# A nanobody against a sea anemone UspA domain

Our target is a UspA domain-containing protein from Actiniaria, possibly just one domain of it: MASEEPKKVRRILLPIDSSKHSEDAFEWYVNNMHHEEDELILVHVLDSAAIQTRVSSHGLVDDEFKNEMNKGLKEVKALEEKYKTKAETASLKAKIEVRGGKPGETICQCSKDEHCDLILMGSRGLGSIRRTILGSVSDYVLHHAHVPTIIIPKK

Our starting binder is this nanobody: QVQLVESGGGVVQPGRSLRLSCAASGSISNIRKMGWYRQAPGKQRELVASIFIPDGVTNYADSVKGRFTISRDNSKNTMYLQMNSLKPEDTAVYYCYANPLEPISPRVWIAEEYWGQGTQVTVSS

Modelled complex:
């Protein structure tokens, strides 16, 4: 594959969750970076460590555990619909990926799997005063991703 | 750090023209979007015009479309707003805005947002 003919498609990974940071990063992309040839990968990570701990603590599944799992599934579906609507409203080429695992590791792996050119993610509470303080997921991605990463500070 | 300095404001009669300049300096290597906002007394700050640096696509508020033109020079350090057919309702402080990506390591950037101090435009008889 010495000569590939690129379609000038940038593949951009944007982690999402229900937080304002996720929304701010998405809006920043739409307003300040979007190009019509872009393909946006919206990844949501289900932290499987929390689920595995609960199963281990309770043994087999009981009604309380089933209720919590159903609530979590509803929350994921609501998140997917929210971002599907946001992407459609902004006329974006986007797909939503839901993956299980540790968030930072999973984001980095998703970027490799999807052949992303760029990771775009929010940070928490960092304004101009405390630029060196990142959330743990952002800090992990900063140090482990093999593609360029843009951090969107909360305003 | 990015510094934005507006110039070109002043007092003019209705129907006349002004050209605003916004000079950007500092860590400017990766500005994605620049633009102009304005704020009239007692009103909220509003977008006037913007330019997306990678492809040059411009956007204008309906109230100025056809009268104002945003542009930048080939050096990409200075942005202009040509304001023709000025009206009293264009009276405002005009602010330059830029969103650079500032590097913090070889593969990591922080998205920043900078504003100038503003330049006064007054359109009156």
């Amino acid at each position: 594959m010495a000569s590939e003919e690129p379609k000038k498609v940038r593949r951009i990974l944007l982690p999402i969750d229900s937080s304002k940071h996720s929304e701010d990063a998405f809006e920043w992309y739409v307003n300040n970076m979007h190009h019509e040839e872009d393909e946006l990968i919206l990844v949501h990570v289900l932290d499987s460590a929390a689920i595995q701990t609960r199963v281990s603590s309770h043994g087999l599944v009981d009604d309380e555990f089933k209720n919590e799992m159903n609530k979590g599934l509803k929350e994921v579906k609501a998140l997917e619909e929210k971002y599907k609507t946001k992407a459609e409203t902004a006329s974006l080429k986007a797909k939503i990926e839901v993956r299980g695992g540790k968030p930072g590791e999973t984001i980095c792996q998703c970027s490799k799997d999807e052949h992303c050119d760029l990771i775009l993610m929010g940070s928490r509470g960092l304004g101009s005063i405390r630029r060196t303080i990142l959330g743990s997921v952002s800090d992990y991605v900063l140090h482990h991703a093999h593609v360029p990463t843009i951090i969107i500070p909360k305003k | 750090q990015v510094q934005l300095v507006e110039s070109g404001g002043g007092v003019v009669q209705p129907g006349r023209s002004l050209r605003l300049s916004c000079a950007a300096s500092g860590s400017i290597s990766n500005i994605r979007k620049m633009g102009w906002y304005r704020q009239a007394p007692g009103k909220q700050r509003e977008l006037v015009a913007s330019i997306f640096i990678p492809d040059g696509v411009t956007n204008y508020a309906d109230s100025v479309k056809g009268r104002f033109t945003i542009s930048r020079d080939n050096s990409k350090n200075t942005m202009y707003l040509q304001m023709n057919s000025l009206k009293p309702e264009d009276t405002a402080v005009y602010y330059c805005y830029a969103n650079p990506l500032e590097p913090i390591s070889p593969r990591v950037w922080i998205a920043e947002e900078y504003w100038g101090q503003g330049t006064q435009v007054t359109v009156s008889s």

The site combines a helix carrying the target's Trp28, Asn31 and Asn32 with a strand running from its Thr149 to Pro153. The binder's CDR1 and CDR2 meet the end of the helix, while CDR3 pairs with the strand, backbone to backbone. We number sequentially along each chain, without an antibody scheme.

Every structure and binding outcome here is computed, and none is measured. Each variant is built on the current lead, our best design so far, and compared with it.

## The helix end and the strand edge

We begin with leucine in place of Lys33 in CDR1 and tyrosine in place of Phe52 in CDR2. The lysine hydrogen-bonds to the backbone of target Asn31, and the phenylalanine rests against target Asn32 and Met33. In this binder, the pair sharply reduces predicted binding, and we keep the starting design. No reliable pose emerges. Leucine cannot make the lysine's hydrogen bond, which may matter, but either mutation could be responsible.

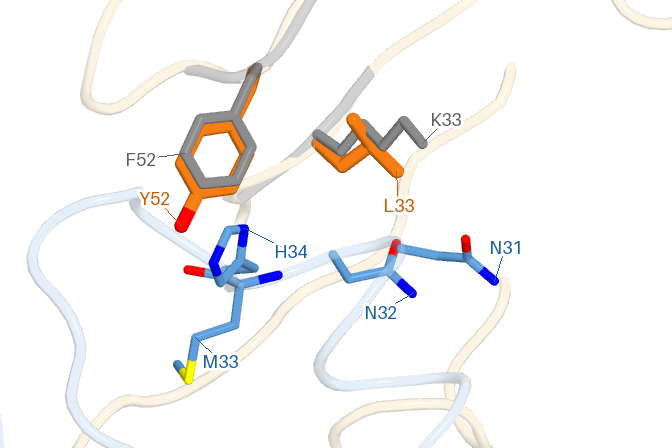
Leucine at 33 and tyrosine at 52, overlaid on the earlier pose near target Asn31 to His34, with old side chains gray, new ones orange and target residues blue. Here and below, any dashes link polar atoms that lie close in one sampled model; a bond that most other predictions lack is treated as absent in the text.

Next come arginine in place of Pro54, a CDR2 residue with no lasting contact, and phenylalanine in place of Trp109, which lies against target Pro148 and pairs its backbone with target Thr149 and Ile151. Once these are adopted, the binder is predicted to bind more tightly, and this becomes the current lead. Phe109 keeps the pairing without the Pro148 contact, and Arg54 finds no regular partner. The binder's Arg32 is no longer close to target Arg10, so reduced repulsion may contribute.

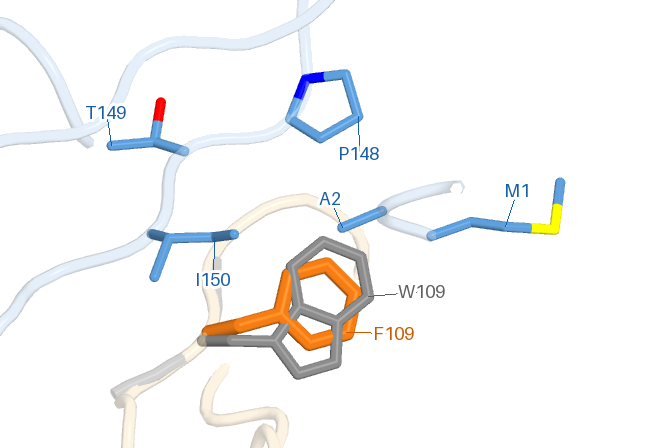
Phenylalanine in place of Trp109, beside target Pro148, Thr149 and Ile150.

Further along CDR3, we try threonine in place of Ile110 and proline in place of Ala111. The isoleucine touches target Ile129 and Pro153; the alanine touches target Trp28 and Ile152 and pairs with the backbone of Ile151. Looking at these two, the computed verdict is unfavorable, so we leave them behind. Thr110 trades its packing for a hydrogen bond to that backbone. Pro111 still packs but loses the pairing, as proline has no amide hydrogen to donate. Either loss could be costly.

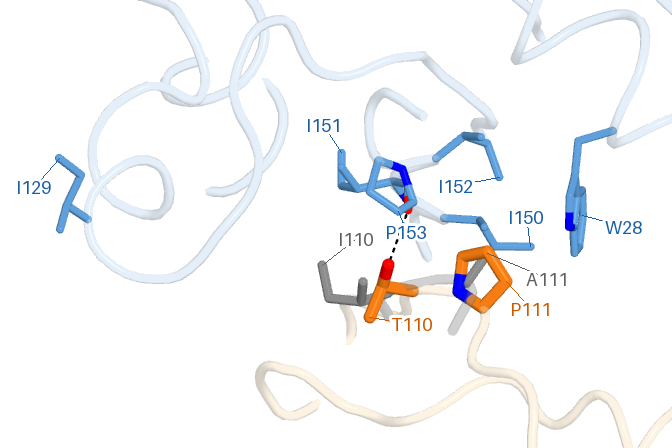
Threonine at 110 and proline at 111, with target Trp28, Ile129 and Ile150 to Pro153.

Back at the helix, take valine in place of Arg32, which now hydrogen-bonds to the backbone of target Asn32, and lysine in place of Phe52, which leans on the same residue. This variant is classed as strongly affinity-enhancing in the prediction, and it takes the lead. Val32 settles against target Trp28. Lys52 keeps the packing and adds hydrogen bonds to the backbone of target Val30 and His34. The binder's Lys33 gains a bond to target Asn32 as its Asn99 loses one, and its Arg54 now lies near target Arg10. Both mutations look well matched: a nonpolar group meets an aromatic ring, and a positive donor meets the carbonyls at a helix end.

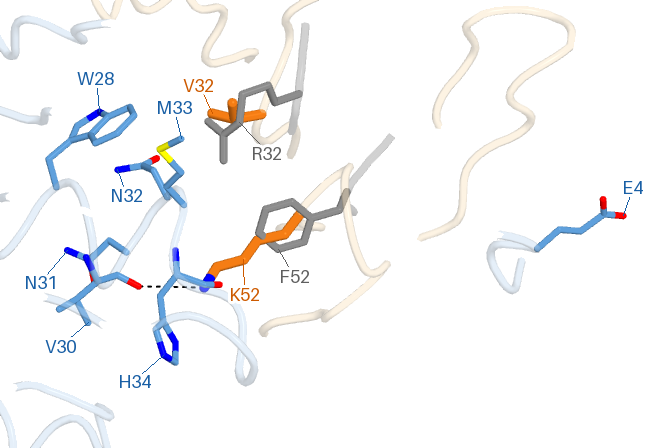
Valine at 32 and lysine at 52, with target Trp28 and Val30 to His34.

## CDR3 and the rim of the site

Consider isoleucine in place of Pro103 and asparagine in place of Glu113, neither of which holds a lasting contact in the current lead. On the matter of this pair, predicted binding suffers badly, and we discard it. The pose moves: Asn113 reaches target Leu60 and Val61, Ile103 finds no partner, and the binder's Lys52 stops packing against target Asn32. New contacts apparently need not make up for a disturbed arrangement.

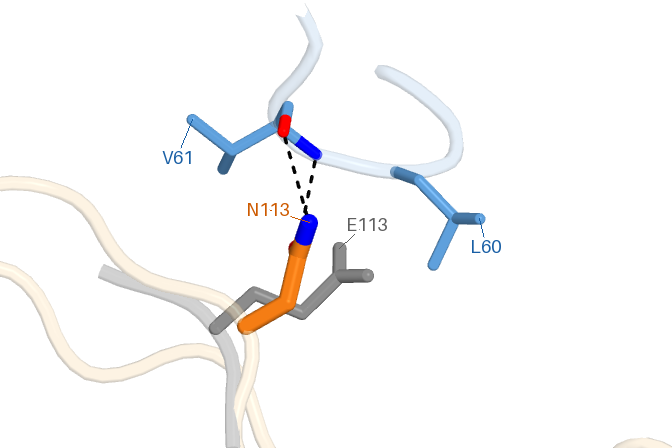
Asparagine in place of Glu113 near target Leu60 and Val61, with the old binder overlaid on the new pose.

Now we have aspartate in place of Glu102, which forms a salt bridge with target Arg130, and leucine in place of Val108, which touches target Leu142. This variant's affinity is estimated to be lower than that of the current lead, which stays. Asp102 only grazes target Arg131. Leu108 extends its contacts to target Thr149 and Ile151, but the binder's Arg107 loses its hydrogen bond to the backbone of target His146. The larger side chain may be nudging its neighbor out of position.

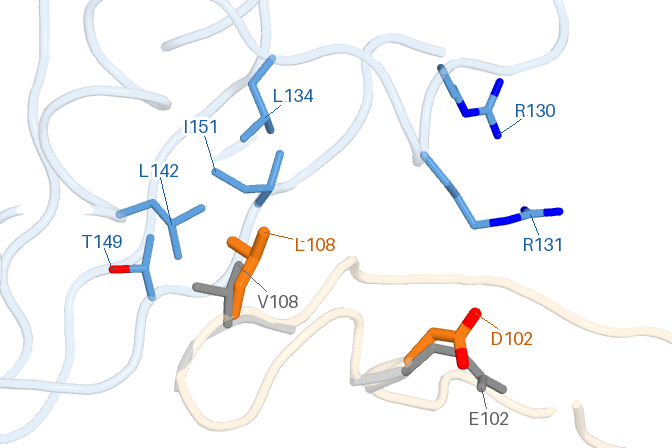
Aspartate at 102 and leucine at 108, with target Arg130, Arg131, Leu142, Thr149 and Ile151.

In CDR2, we put leucine in place of Arg54, whose charge sits near the like charge of target Arg10. In this binder, the mutation hardly alters predicted binding, so arginine stays. Leu54 has no lasting contact, and removing the apparent repulsion earns nothing evident.

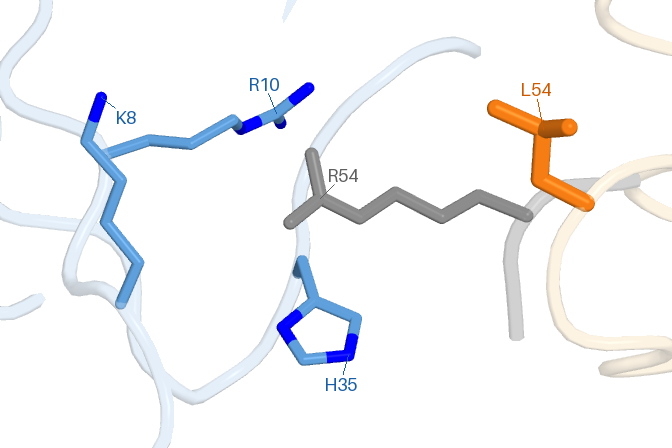
Leucine in place of Arg54, near target Lys8, Arg10 and His35.

Then comes aspartate in place of Leu101, a CDR3 residue nestled against target Trp28 and Ile150. With this mutation adopted, the binder is expected to bind far more loosely, so we keep leucine. The model cannot settle on a pose. Pressing a carboxylate against nonpolar residues would strip away its water without offering it a partner.

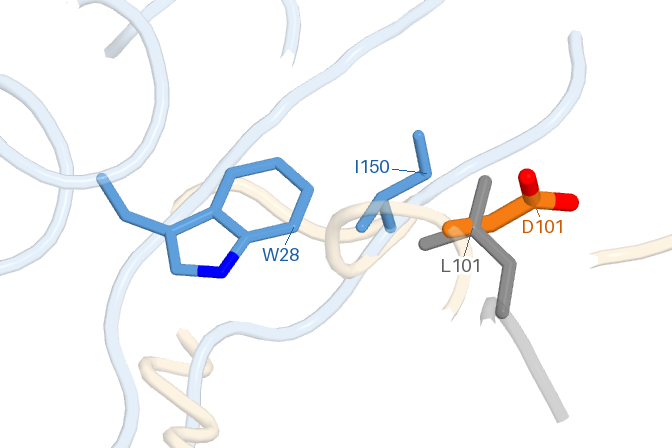
Aspartate in place of Leu101, overlaid on the earlier pose by target Trp28 and Ile150.

Next door, we try isoleucine in place of Glu102, the partner of target Arg130. Here the computed verdict is neutral, and the lead is unchanged. Ile102 makes no lasting contact, so the salt bridge seems dispensable. That casts suspicion on Leu108 in the earlier pair, although aspartate at 102 is never tested alone.

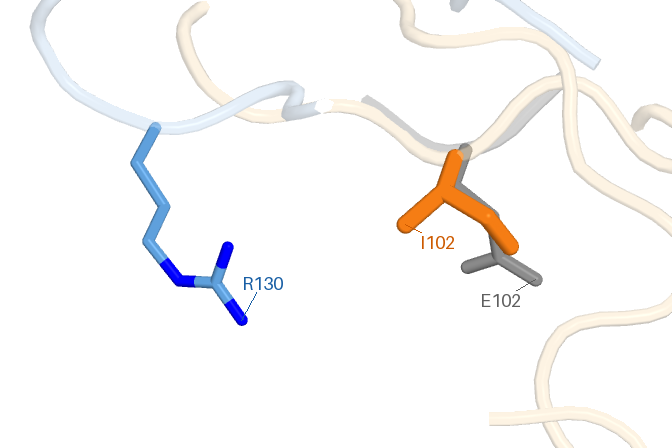
Isoleucine in place of Glu102, beside target Arg130.

## The Trp28 patch and its surroundings

Take histidine in place of Leu101, on target Trp28 and Ile150, together with phenylalanine in place of Tyr114, which has no regular contact. The prediction classes this variant as strongly affinity-reducing, and we set it aside. It has no dependable pose. A polar ring on a nonpolar patch is the likelier cause, though the second mutation may contribute.

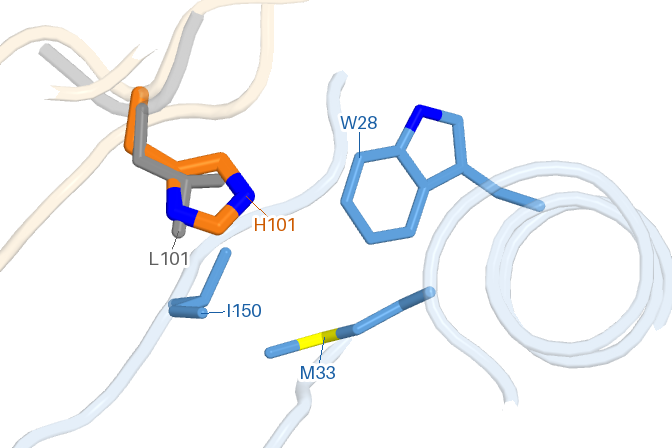
Histidine in place of Leu101, with target Trp28, Met33 and Ile150.

At the helix end, we try arginine in place of Lys52, which bonds to the backbone of target Val30 and His34 and rests on Asn32. Predicted binding is essentially unaffected, and we retain lysine. Arg52 keeps the His34 bond and the packing, though not the Val30 bond. Another long, positive donor seems to serve about as well.

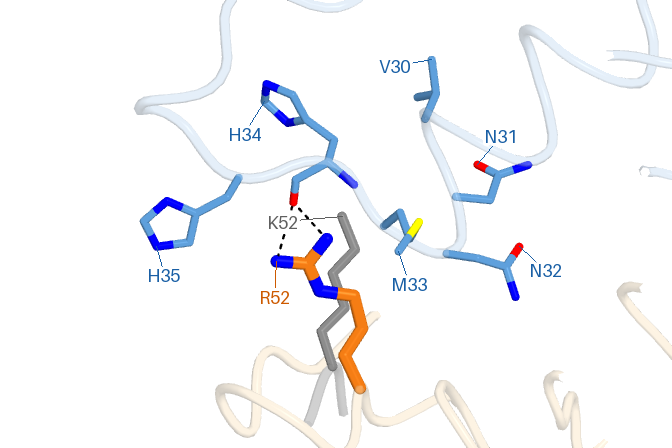
Arginine in place of Lys52, with target Val30 to His35.

Now consider tyrosine in place of Leu101 and arginine in place of Phe109. The leucine covers target Trp28 and Ile150, while the phenylalanine's backbone pairs with the target strand. This variant's affinity is estimated to be far below the current lead's, and it goes no further. No convincing pose appears. Tyrosine may be too bulky or polar for the patch, but we cannot separate its effect from arginine's.

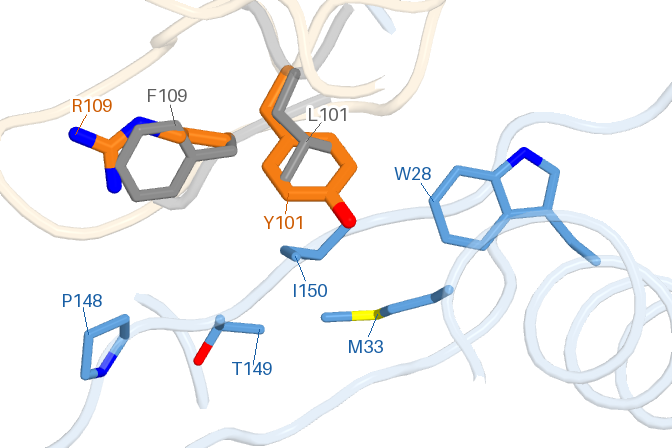
Tyrosine at 101 and arginine at 109, with target Trp28, Met33 and Pro148 to Ile150.

Along the strand, we put glycine in place of Phe109 and proline in place of Ala111. Both original residues pair with the target backbone, and the alanine also touches target Trp28. In this binder, the combination greatly reduces predicted binding, so the lead stands. The binder cannot be placed with confidence. Glycine adds flexibility and proline removes a donor, and either could undermine the pairing.

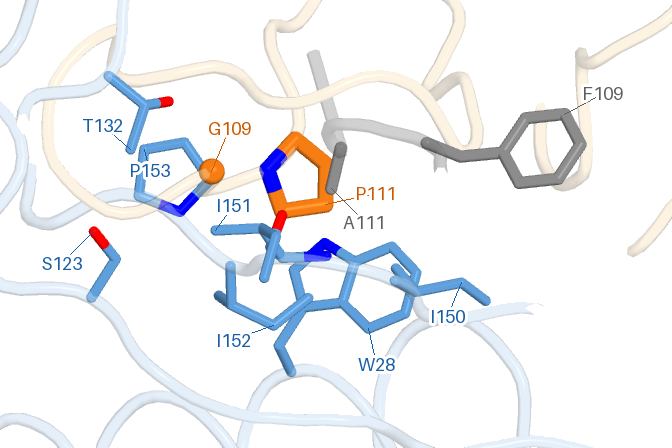
Glycine at 109 and proline at 111, overlaid on the earlier pose by target Trp28 and Ile150 to Pro153.

## Around the target's Asn32

We turn to glutamate in place of Lys52, the donor to the backbone of target Val30 and His34. Once this is adopted, the binder is predicted to bind more loosely, so we keep lysine. Glu52 holds no lasting contact, and the binder's Lys33 loses its bond to target Asn32. A carboxylate cannot donate to backbone carbonyls and is probably repelled by them.

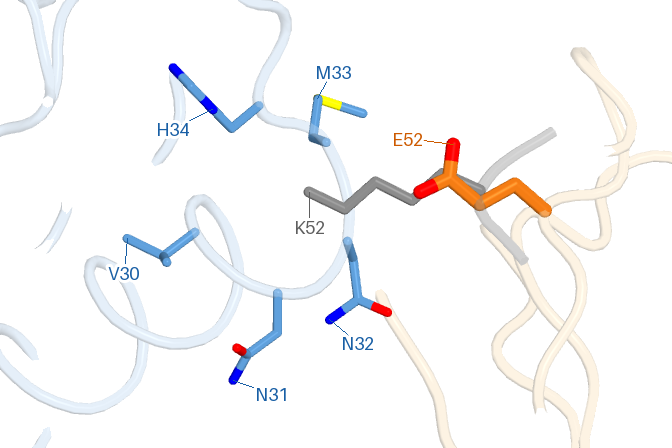
Glutamate in place of Lys52, with target Val30 to His34.

What about leucine in place of that same Lys52, with isoleucine in place of Glu112, which only brushes target Arg130? The computed verdict is unfavorable, and neither is carried forward. Leu52 touches target Asn32 without bonding to the backbone, and Ile112 finds no partner. The binder's Asn99 regains its bond to target Asn32, while its Lys33 loses one. Packing alone seems insufficient at 52, though the second mutation clouds that inference.

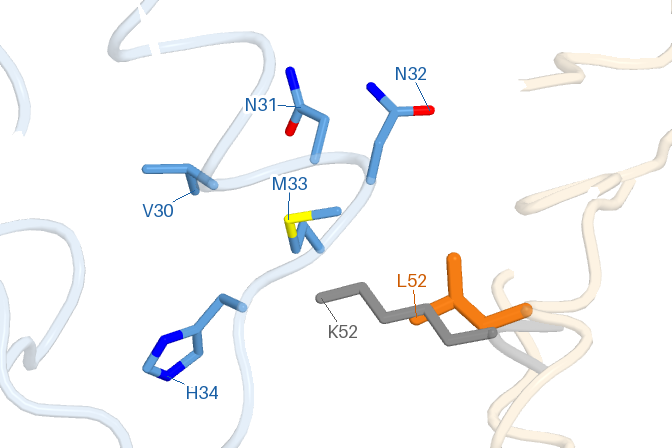
Leucine in place of Lys52, with target Val30 to His34.

In CDR1, we try serine in place of Lys33, which bonds to the backbone of target Asn31 and both bonds to and packs against Asn32. This variant is classed as affinity-enhancing by the prediction and becomes the current lead. Ser33 keeps both Asn32 interactions and gives up the Asn31 bond. The contacts alone don't explain the gain; perhaps a short side chain is less costly to hold still.

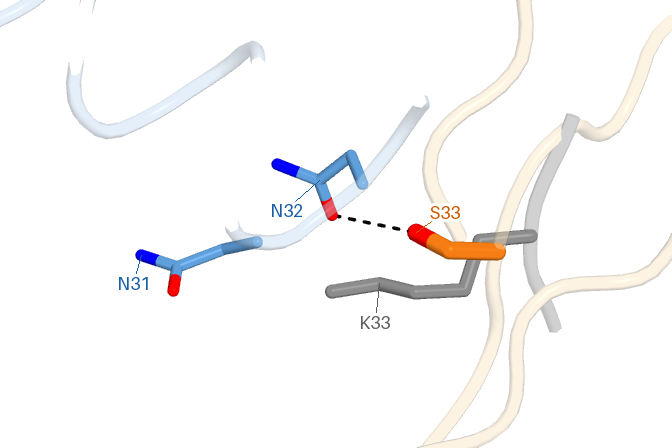
Serine in place of Lys33, beside target Asn31 and Asn32.

## The turn in CDR3

Here we put tyrosine in place of Ile104, which has no regular target contact. On the matter of this mutation, predicted binding is little affected, and the lead stays. Tyr104 also finds no partner, although the binder's Ile110 picks up contact with target Ile151. Position 104 probably lies outside the working interface.

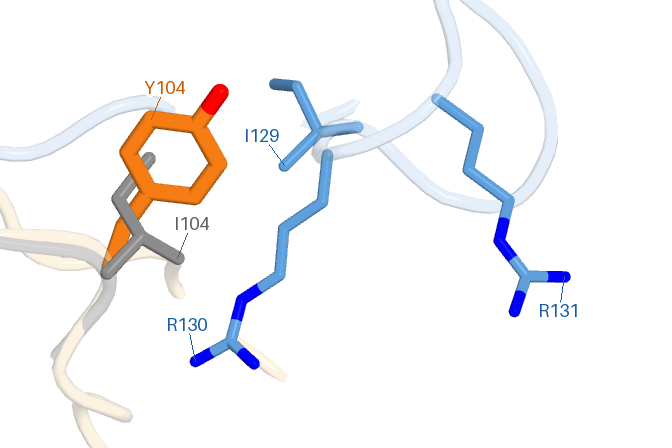
Tyrosine in place of Ile104, near target Ile129, Arg130 and Arg131.

Beside it, we try glutamine in place of Pro103, likewise without a lasting contact. This variant's affinity is estimated to be close to the current lead's, so proline remains. Gln103 stays unengaged, while the binder's Asn99 and Phe109 gain contact with target Asn32 and Ile150, respectively. Proline seems inessential here, which points tentatively to Asn113 in the earlier variant whose pose moved.

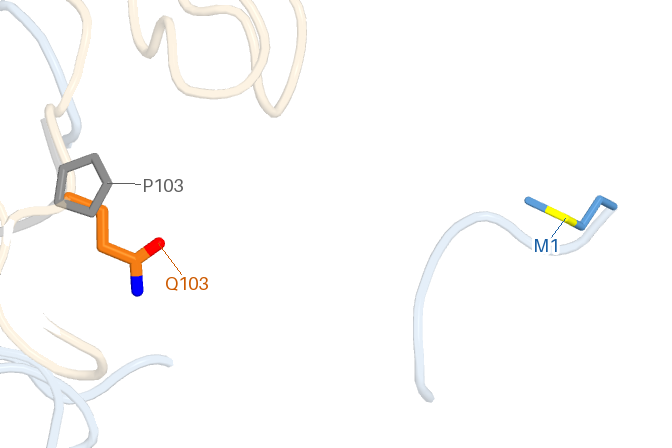
Glutamine in place of Pro103, with target Met1.

## What the target asks of a binder

The best design overall carries Val32, Ser33, Lys52, Arg54 and Phe109: QVQLVESGGGVVQPGRSLRLSCAASGSISNIVSMGWYRQAPGKQRELVASIKIRDGVTNYADSVKGRFTISRDNSKNTMYLQMNSLKPEDTAVYYCYANPLEPISPRVFIAEEYWGQGTQVTVSS

It is predicted to bind far better than the start, with a confidently modelled interface.

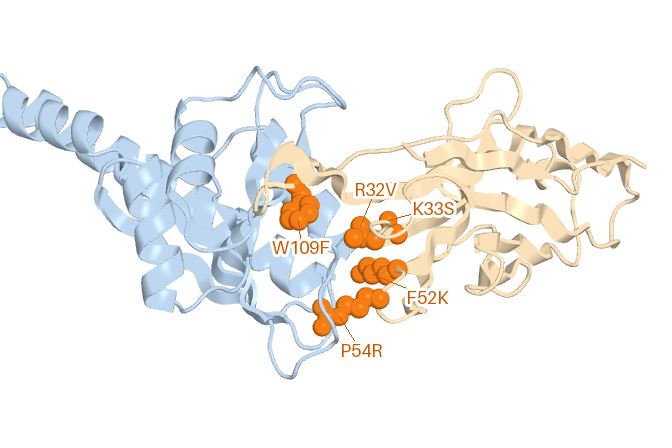
The final complex, with the target pale blue, the binder pale orange and side chains that differ from the start as orange spheres.

The predictions favor nonpolar cover for the target's Trp28, supplied by the binder's Val32, Leu101 and Ala111. Leucine is the choice at 101, where every variant with a charged or ring-bearing replacement loses its pose.

They favor intact backbone pairing between binder positions 107, 109 and 111 and target Thr149 and Ile151, with Val108 on target Leu142, Ile110 on target Pro153, and Arg107 bonding to the backbone around target His146. Variants with proline at 111, glycine or arginine at 109, or leucine at 108 fare worse, though always alongside another mutation.

At the helix end, they favor a small polar residue at binder position 33, facing target Asn32, and lysine or arginine at 52. Binder positions 54, 102, 103 and 104 tolerate the single substitutions tried, without benefit. The clearest things to avoid, according to the predictions, are a negative charge at 52 and a carboxylate at 101, on the Trp28 patch.